# Mutating a minibinder against flagellar protein FlgN

The target is flagellar protein FlgN from an Acidobacteriota bacterium.

Target sequence: MHMTKLDVKKMENVMDSAMVLKALERERSLLEEFIGLSEDQLIFMEDRNIDVMSLFERRADLMIELTAIEATLDTWIIQIRTDPSVTPEMMRELRAVSDEIVSMANHIVDIDEQTHAHLDMLKERAQNKLQEIERRA

Starting binder: MDEFIDLYMEYFKLVIEYPKVFKKYLESDDEDADKLSKKLKKLRKKIKKVAEKILKKEEEDNL

Here is the predicted structure of the unmutated complex.
């Protein structure tokens, strides 16, 4: 079998589109873990029974990997739109994973809004307790 | 911790916008593709900047 220069280039392009899809699927997996950590963080703030610092450290590690994946997508994304080796099925998969990423990231924002509201409530309670202690002293 | 949550919310709002623009980019014609590609590059730069702010603050606060 003789491979031409065109055939080699076509194979490289298939690898690039598969790498973009794999990167997006990894991003989805990381966002799913991020959701779980964010939900745990919210629950744990209400219960006050847990090591919140380890949760922040784990979220930071996940964000490092998310940012690296997003940078990797940079190198591949420009080529994928016009790549003739990208099948309609691959395009549907890319759109479907992209939709999942949007949904998961929106979920994280919703959880963080709830966490912010809980933090505001805790600050108000602590400020009221501190003011009460200072008055009695 | 309020600043961390605000930074994470800013980060994920950008992460939300990126795939929305990416989908439009995949579906675009050649004229629109150039504008959308530039928008994707700008979003990526913003995402990186916010991520760097979060990581720097965590390092300073020992989180």
């Amino acid at each position: 079998m003789h491979m031409t220069k065109l055939d080699v280039k076509k194979m490289e392009n298939v690898m690039d589109s598969a790498m973009v899809l794999k990167a997006l699927e990894r991003e989805r997996s990381l966002l799913e873990e991020f959701i779980g950590l964010s939900e745990d963080q919210l629950i744990f703030m209400e219960d006050r029974n847990i090591d919140v610092m380890s949760l922040f450290e784990r979220r930071a590690d996940l964000m490092i990997e998310l940012t690296a994946i997003e940078a990797t997508l940079d190198t591949w994304i420009i080529q994928i739109r016009t790549d003739p080796s990208v099948t309609p099925e691959m395009m549907r998969e890319l759109r479907a994973v992209s939709d999942e990423i949007v949904s998961m990231a929106n979920h994280i924002v919703d959880i963080d809004e709830q966490t912010h509201a809980h933090l505001d409530m805790l600050k108000e309670r602590a400020q009221n307790k501190l003011q009460e202690i200072e008055r009695r002293a | 911790m309020d600043e961390f949550i605000d930074l994470y919310m800013e980060y994920f709002k950008l992460v939300i916008e990126y795939p929305k623009v990416f989908k439009k980019y995949l579906e675009s014609d050649d004229e629109d593709a150039d504008k959308l590609s530039k928008k994707l590059k700008k979003l990526r730069k913003k995402i990186k900047k916010v991520a760097e702010k979060i990581l720097k603050k965590e390092e300073e606060d020992n989180l």

All structures and binding outcomes here are computed, not measured.

## 1. Ala51→Val

Against the target, the Ala51→Val variant is predicted to perform on par with the starting binder, which remains the running best. Alanine, in the binder's second helix, rests on target Met63. The larger valine also reaches target Thr67, to no evident benefit.

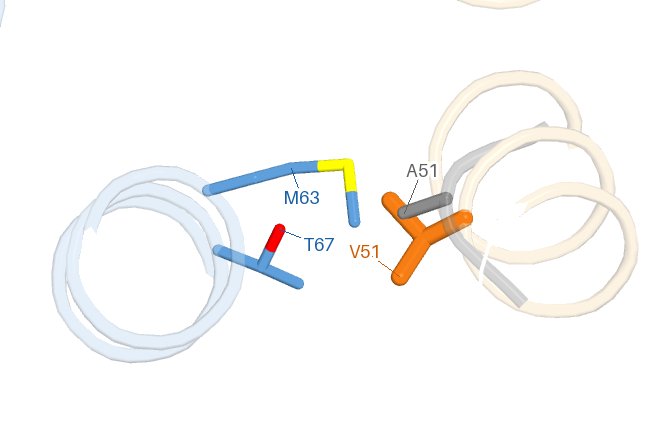
Ala51→Val beside target Met63 and Thr67, with the old side chain gray, the new one orange and target residues blue. Only one of the repeated predictions is pictured each time, with dashes for its possible hydrogen bonds; the text counts only contacts that most of the models share.

## 2. Tyr18→Asp

Tyr18→Asp is predicted to underperform the running best and is dropped. The tyrosine, in the binder's first helix, lies against target Ile77; the variant cannot be placed reliably. Aspartate probably suffers from losing the ring and bringing negative charge near target Glu70 and Asp74.

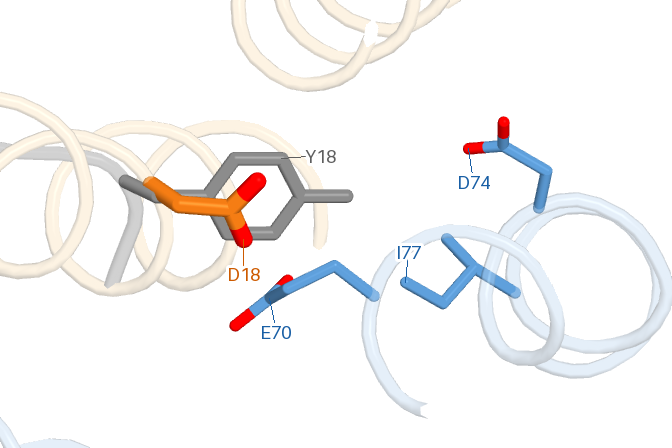
Tyr18→Asp with target Glu70, Asp74 and Ile77.

## 3. Phe4→Leu

The Phe4→Leu variant's predicted binding far exceeds that of the running best, which it replaces. Phenylalanine has no consistent partner, and leucine only grazes target Arg59. Nearby, binder Tyr8 gains a hydrogen bond to that arginine, and binder Tyr11 settles against target Glu70. The smaller side chain may let the first helix seat better, though its own contact hardly explains the gain.

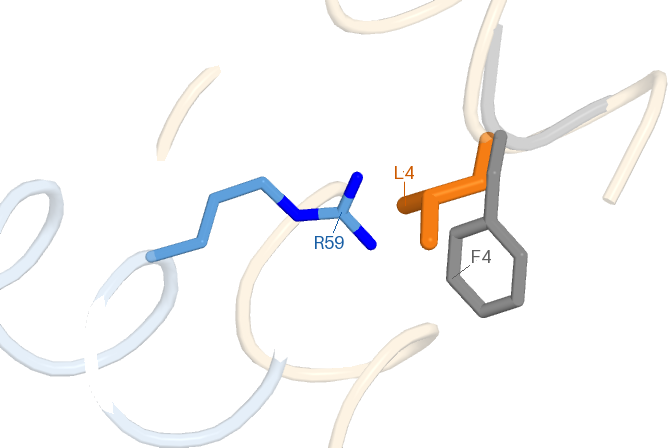
Phe4→Leu with target Arg59.

## 4. Met9→Ile + Phe12→Arg + Lys41→Tyr

In the Met9→Ile + Phe12→Arg + Lys41→Tyr variant, predicted recognition is far poorer than in the running best, and the set is discarded. No dependable bound structure emerges. Previously, Met9 lies along target Asp112 and Glu113, Lys41 brushes target Ile78, and Phe12 nestles among target Leu31, Phe34 and Ile108. Charged arginine in that hydrophobic patch is the likeliest cause, but no mutation is isolated.

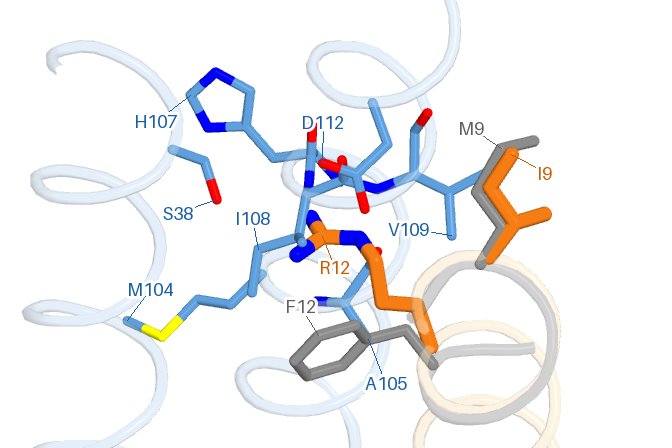
Phe12→Arg and Met9→Ile, overlaid on the earlier design's pose, near target Ala105, Ile108, Val109 and Asp112.

## 5. Tyr8→Phe

Consider Tyr8→Phe, which is predicted to worsen binding and is not kept. Both rings contact target Phe34, Arg59 and Met63, and phenylalanine adds target Phe56 and Ala60. However, the hydrogen bond to Arg59 disappears, as does the one from binder Tyr11 to target Glu70. In this setting, extra packing apparently fails to repay the lost polar contacts.

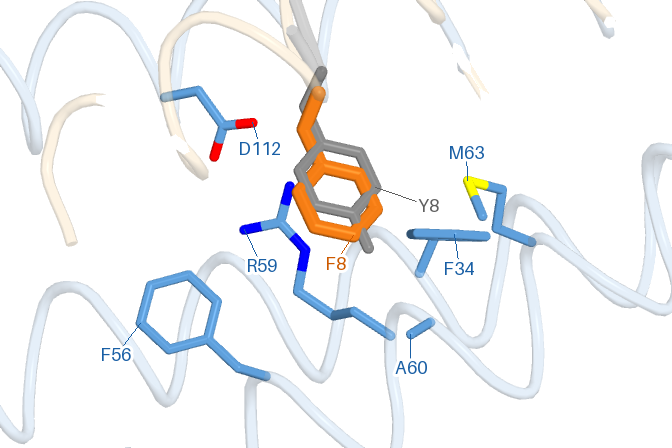
Tyr8→Phe among target Phe34, Phe56, Arg59, Ala60 and Met63.

## 6. Lys23→Leu + Ala51→Ile + Leu55→Ile

The Lys23→Leu + Ala51→Ile + Leu55→Ile variant is expected to perform on par with the running best, which stays. Leu23 keeps lysine's packing against target Arg95 and Ser98 but forfeits its salt bridge to target Asp99. Ile51 sits more firmly on target Met63 and Thr67, while Ile55 gives up target Met63 and Ile64. Gains and losses may cancel.

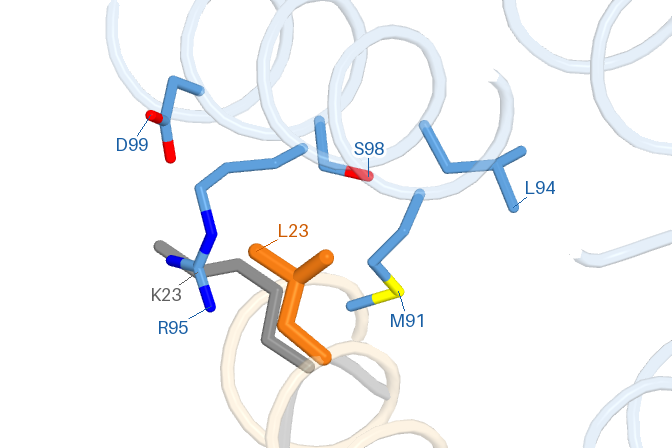
Lys23→Leu with target Arg95, Ser98 and Asp99.

## 7. Met1→Asn

Met1→Asn falls far below the running best in predicted binding and is rejected. The binder's N-terminal methionine contacts target Gln41 and Leu119, whereas the shorter, polar asparagine only skims Leu119. A long nonpolar side chain seems to help anchor this end.

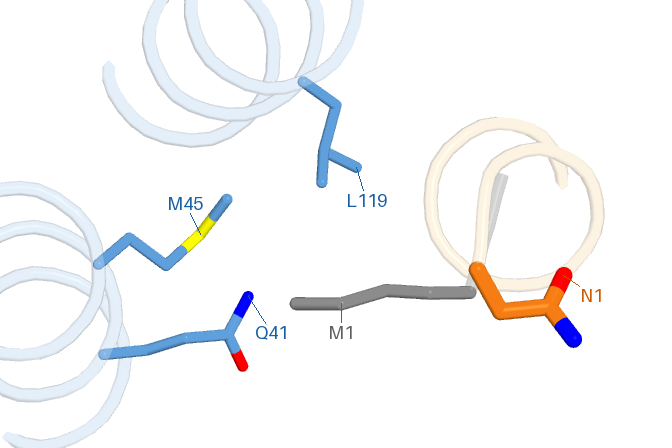
Met1→Asn with target Gln41, Met45 and Leu119.

## 8. Lys23→Asn

The Lys23→Asn variant's computed binding trails the running best, so lysine stays. Asparagine makes only glancing contact with target Arg95 and Asp99, losing both the salt bridge and the packing on target Ser98. Since the Leu23 design holds level without that bridge, lost packing may matter more, although that design has other mutations too.

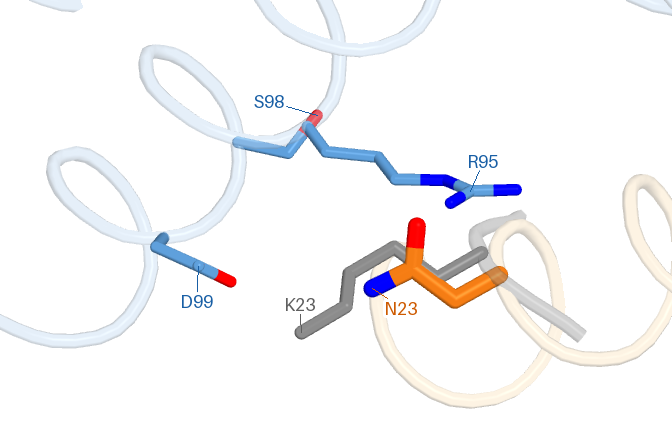
Lys23→Asn with target Arg95, Ser98 and Asp99.

## 9. Ser28→Ala

In the Ser28→Ala variant, predicted recognition is about equal to that of the running best, and serine is retained. This residue in the binder's connecting loop hydrogen-bonds to target Arg81 through both backbone and side chain. Alanine preserves the backbone bond, suggesting that the hydroxyl is dispensable.

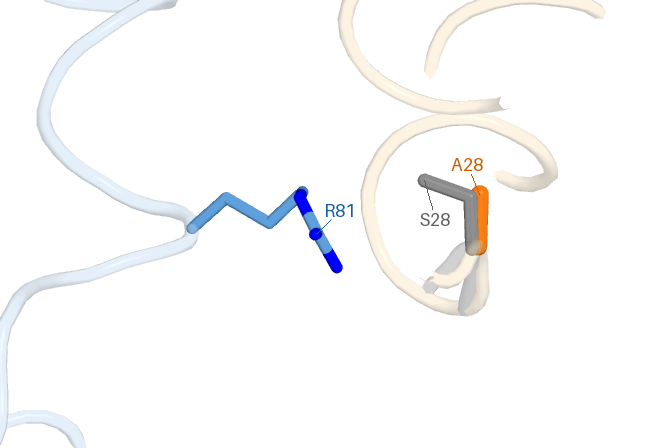
Ser28→Ala with target Arg81.

## 10. Tyr8→Gln

Consider Tyr8→Gln, which is predicted to weaken binding greatly and is set aside. The variant has no trustworthy placement. Glutamine can form hydrogen bonds but offers no flat ring to target Phe34, Arg59 and Met63. Given the milder loss with phenylalanine, the ring appears more important than the hydroxyl.

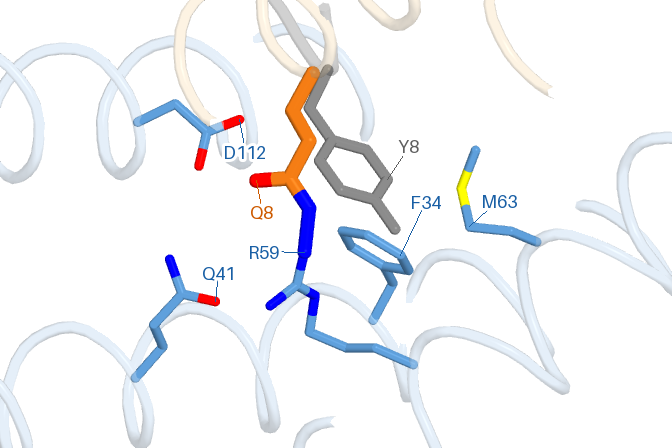
Tyr8→Gln with target Phe34, Arg59 and Met63.

## 11. Pro19→His

Against the target, Pro19→His is predicted to perform better than the running best and takes its place. Proline touches target Ser98 and Val102. Histidine hydrogen-bonds to target Glu27 and Ser98 while packing against Ser98 and Ile101, and the binder's own Glu27 gains a salt bridge to target Arg95. These polar contacts plausibly help, as may removing a proline from within the helix.

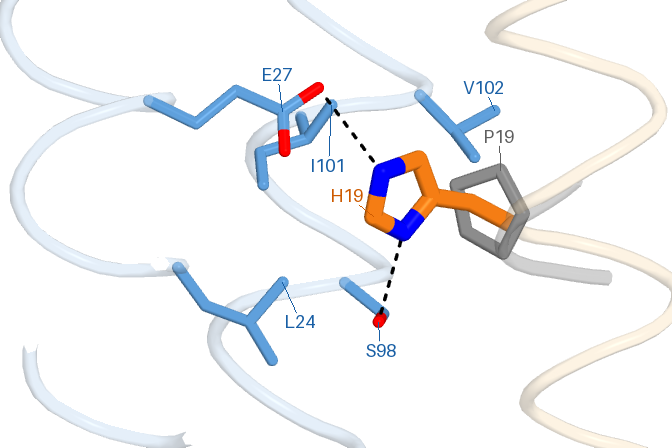
Pro19→His with target Glu27, Ser98, Ile101 and Val102.

## 12. Val15→Glu

Val15→Glu roughly matches the running best in predicted binding and is not adopted. Valine makes marginal contact with target Glu27 and Ile101. Glutamate brings like charge close to target Glu27 and Glu70, and the contacts do not explain why this is tolerated.

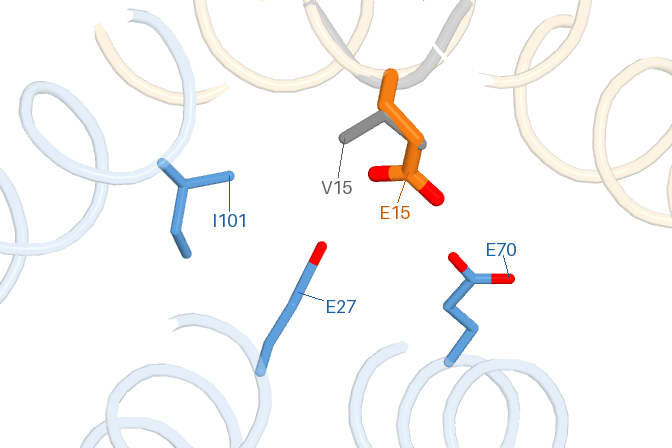
Val15→Glu with target Glu27, Glu70 and Ile101.

## 13. His19→Lys

The His19→Lys variant's predicted binding parallels the running best, so histidine stays. Lysine trades the hydrogen bonds to target Glu27 and Ser98 for a salt bridge to Glu27, and lies along target Ile101 and Val102. Either side chain seems able to combine packing with a polar link to that carboxylate.

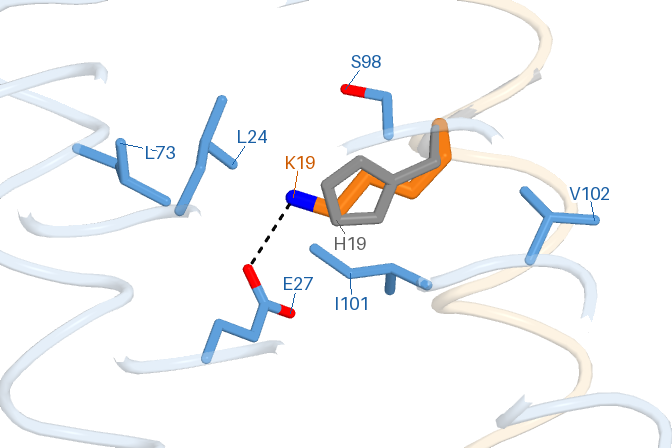
His19→Lys with target Glu27, Ser98, Ile101 and Val102.

## 14. Met9→Ile + Lys23→Glu + Arg44→Thr

In the Met9→Ile + Lys23→Glu + Arg44→Thr variant, predicted recognition improves, making it the running best. Ile9 keeps methionine's contacts with target Asp112 and Glu113. Glu23 replaces the salt bridge to target Asp99 with hydrogen bonds to that residue's backbone and to target Ser98, against which it also packs, despite the neighboring like charge. Thr44 loses arginine's salt bridges to target Glu70 and Asp74 but still touches Asp74.

No single mutation can be credited. Still, these salt bridges appear expendable, and the tolerance of Ile9 adds to the suspicion of Arg12 in design 4.

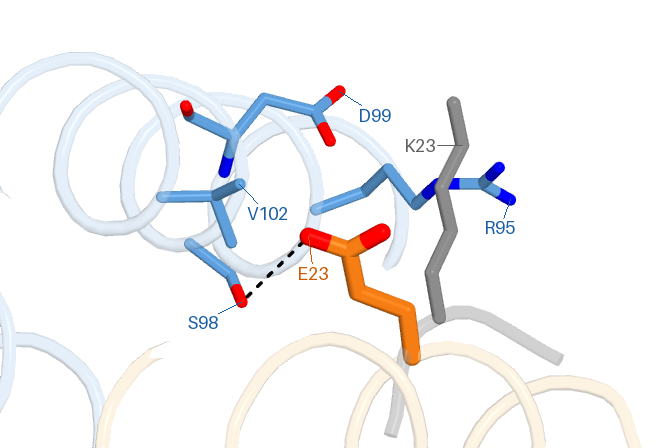
Lys23→Glu with target Arg95, Ser98, Asp99 and Val102.

## 15. Tyr8→Phe + Lys41→Ile + Glu58→Ile

Consider Tyr8→Phe + Lys41→Ile + Glu58→Ile, which is expected to leave binding about the same and is not carried forward. Phe8 loses tyrosine's hydrogen bond, now to the backbone of target Ala60, but adds target Phe34 and Phe56. Ile41, like lysine, merely brushes target Asp74. Ile58 packs against target Met53 and Phe56, where glutamate makes little contact. This may offset the cost of Phe8 seen earlier, or the hydroxyl may matter less in this background.

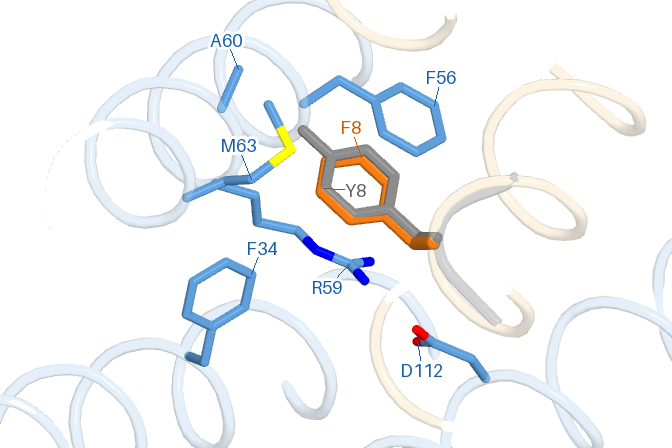
Tyr8→Phe with target Phe34, Phe56, Arg59, Ala60 and Met63.

## 16. Tyr18→Lys

Against the target, Tyr18→Lys is predicted to perform on par with the running best, which stands. Tyrosine now rests on target Glu70. Lysine keeps that contact, hydrogen-bonds to its backbone, and forms salt bridges with target Glu70 and Asp74. Alongside the aspartate result, this suggests that the acidic patch accepts a ring or a long cation more readily than a short anion.

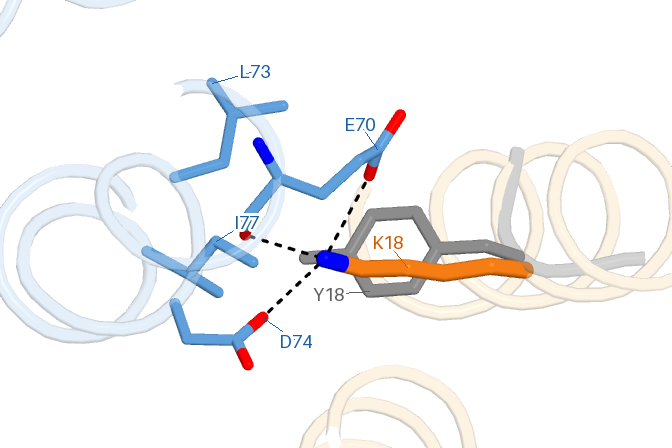
Tyr18→Lys with target Glu70 and Asp74.

## The final binder and what FlgN favors

The best overall is design 14, which carries Phe4→Leu + Met9→Ile + Pro19→His + Lys23→Glu + Arg44→Thr. Its interface is modelled with confidence, and its predicted binding is far better than the starting binder's.

Final sequence: MDELIDLYIEYFKLVIEYHKVFEKYLESDDEDADKLSKKLKKLTKKIKKVAEKILKKEEEDNL

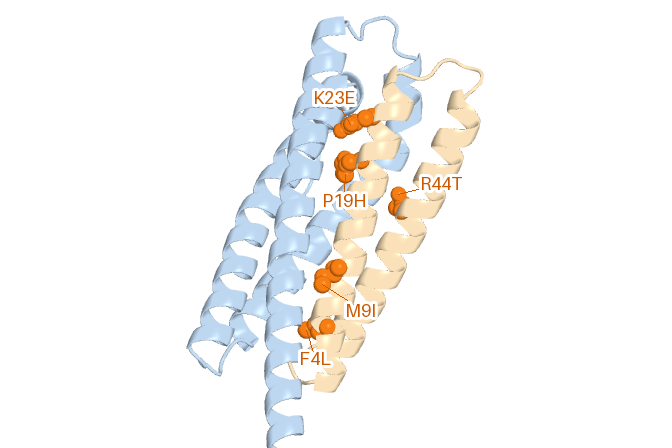
The whole final complex, with the target pale blue, the binder pale orange and side chains that differ from the start as orange spheres.

The predictions favor an interface carried mainly by the binder's first helix. They favor methionine at position 1, finally against target Met45 and Phe56, and leucine over phenylalanine at 4. Position 8 needs a ring against target Arg59 and Met63, with tyrosine the safer choice. Phe12 is best left among target Leu31, Phe34 and Ile108, although it is never mutated alone.

Farther along, the predictions favor tyrosine or lysine at binder position 18, and histidine or lysine at 19, facing target Glu27. At 23, lysine, leucine and glutamate all appear workable, perhaps because they can pack against target Ser98. The binder's loop holds target Arg81 without needing Ser28's hydroxyl, and extra bulk at binder position 51 brings no predicted gain.

The binder residues to avoid, by these predictions, are asparagine at 1 or 23, glutamine at 8, aspartate at 18 and probably arginine at 12. Preserving nonpolar and aromatic packing appears to matter more than adding salt bridges.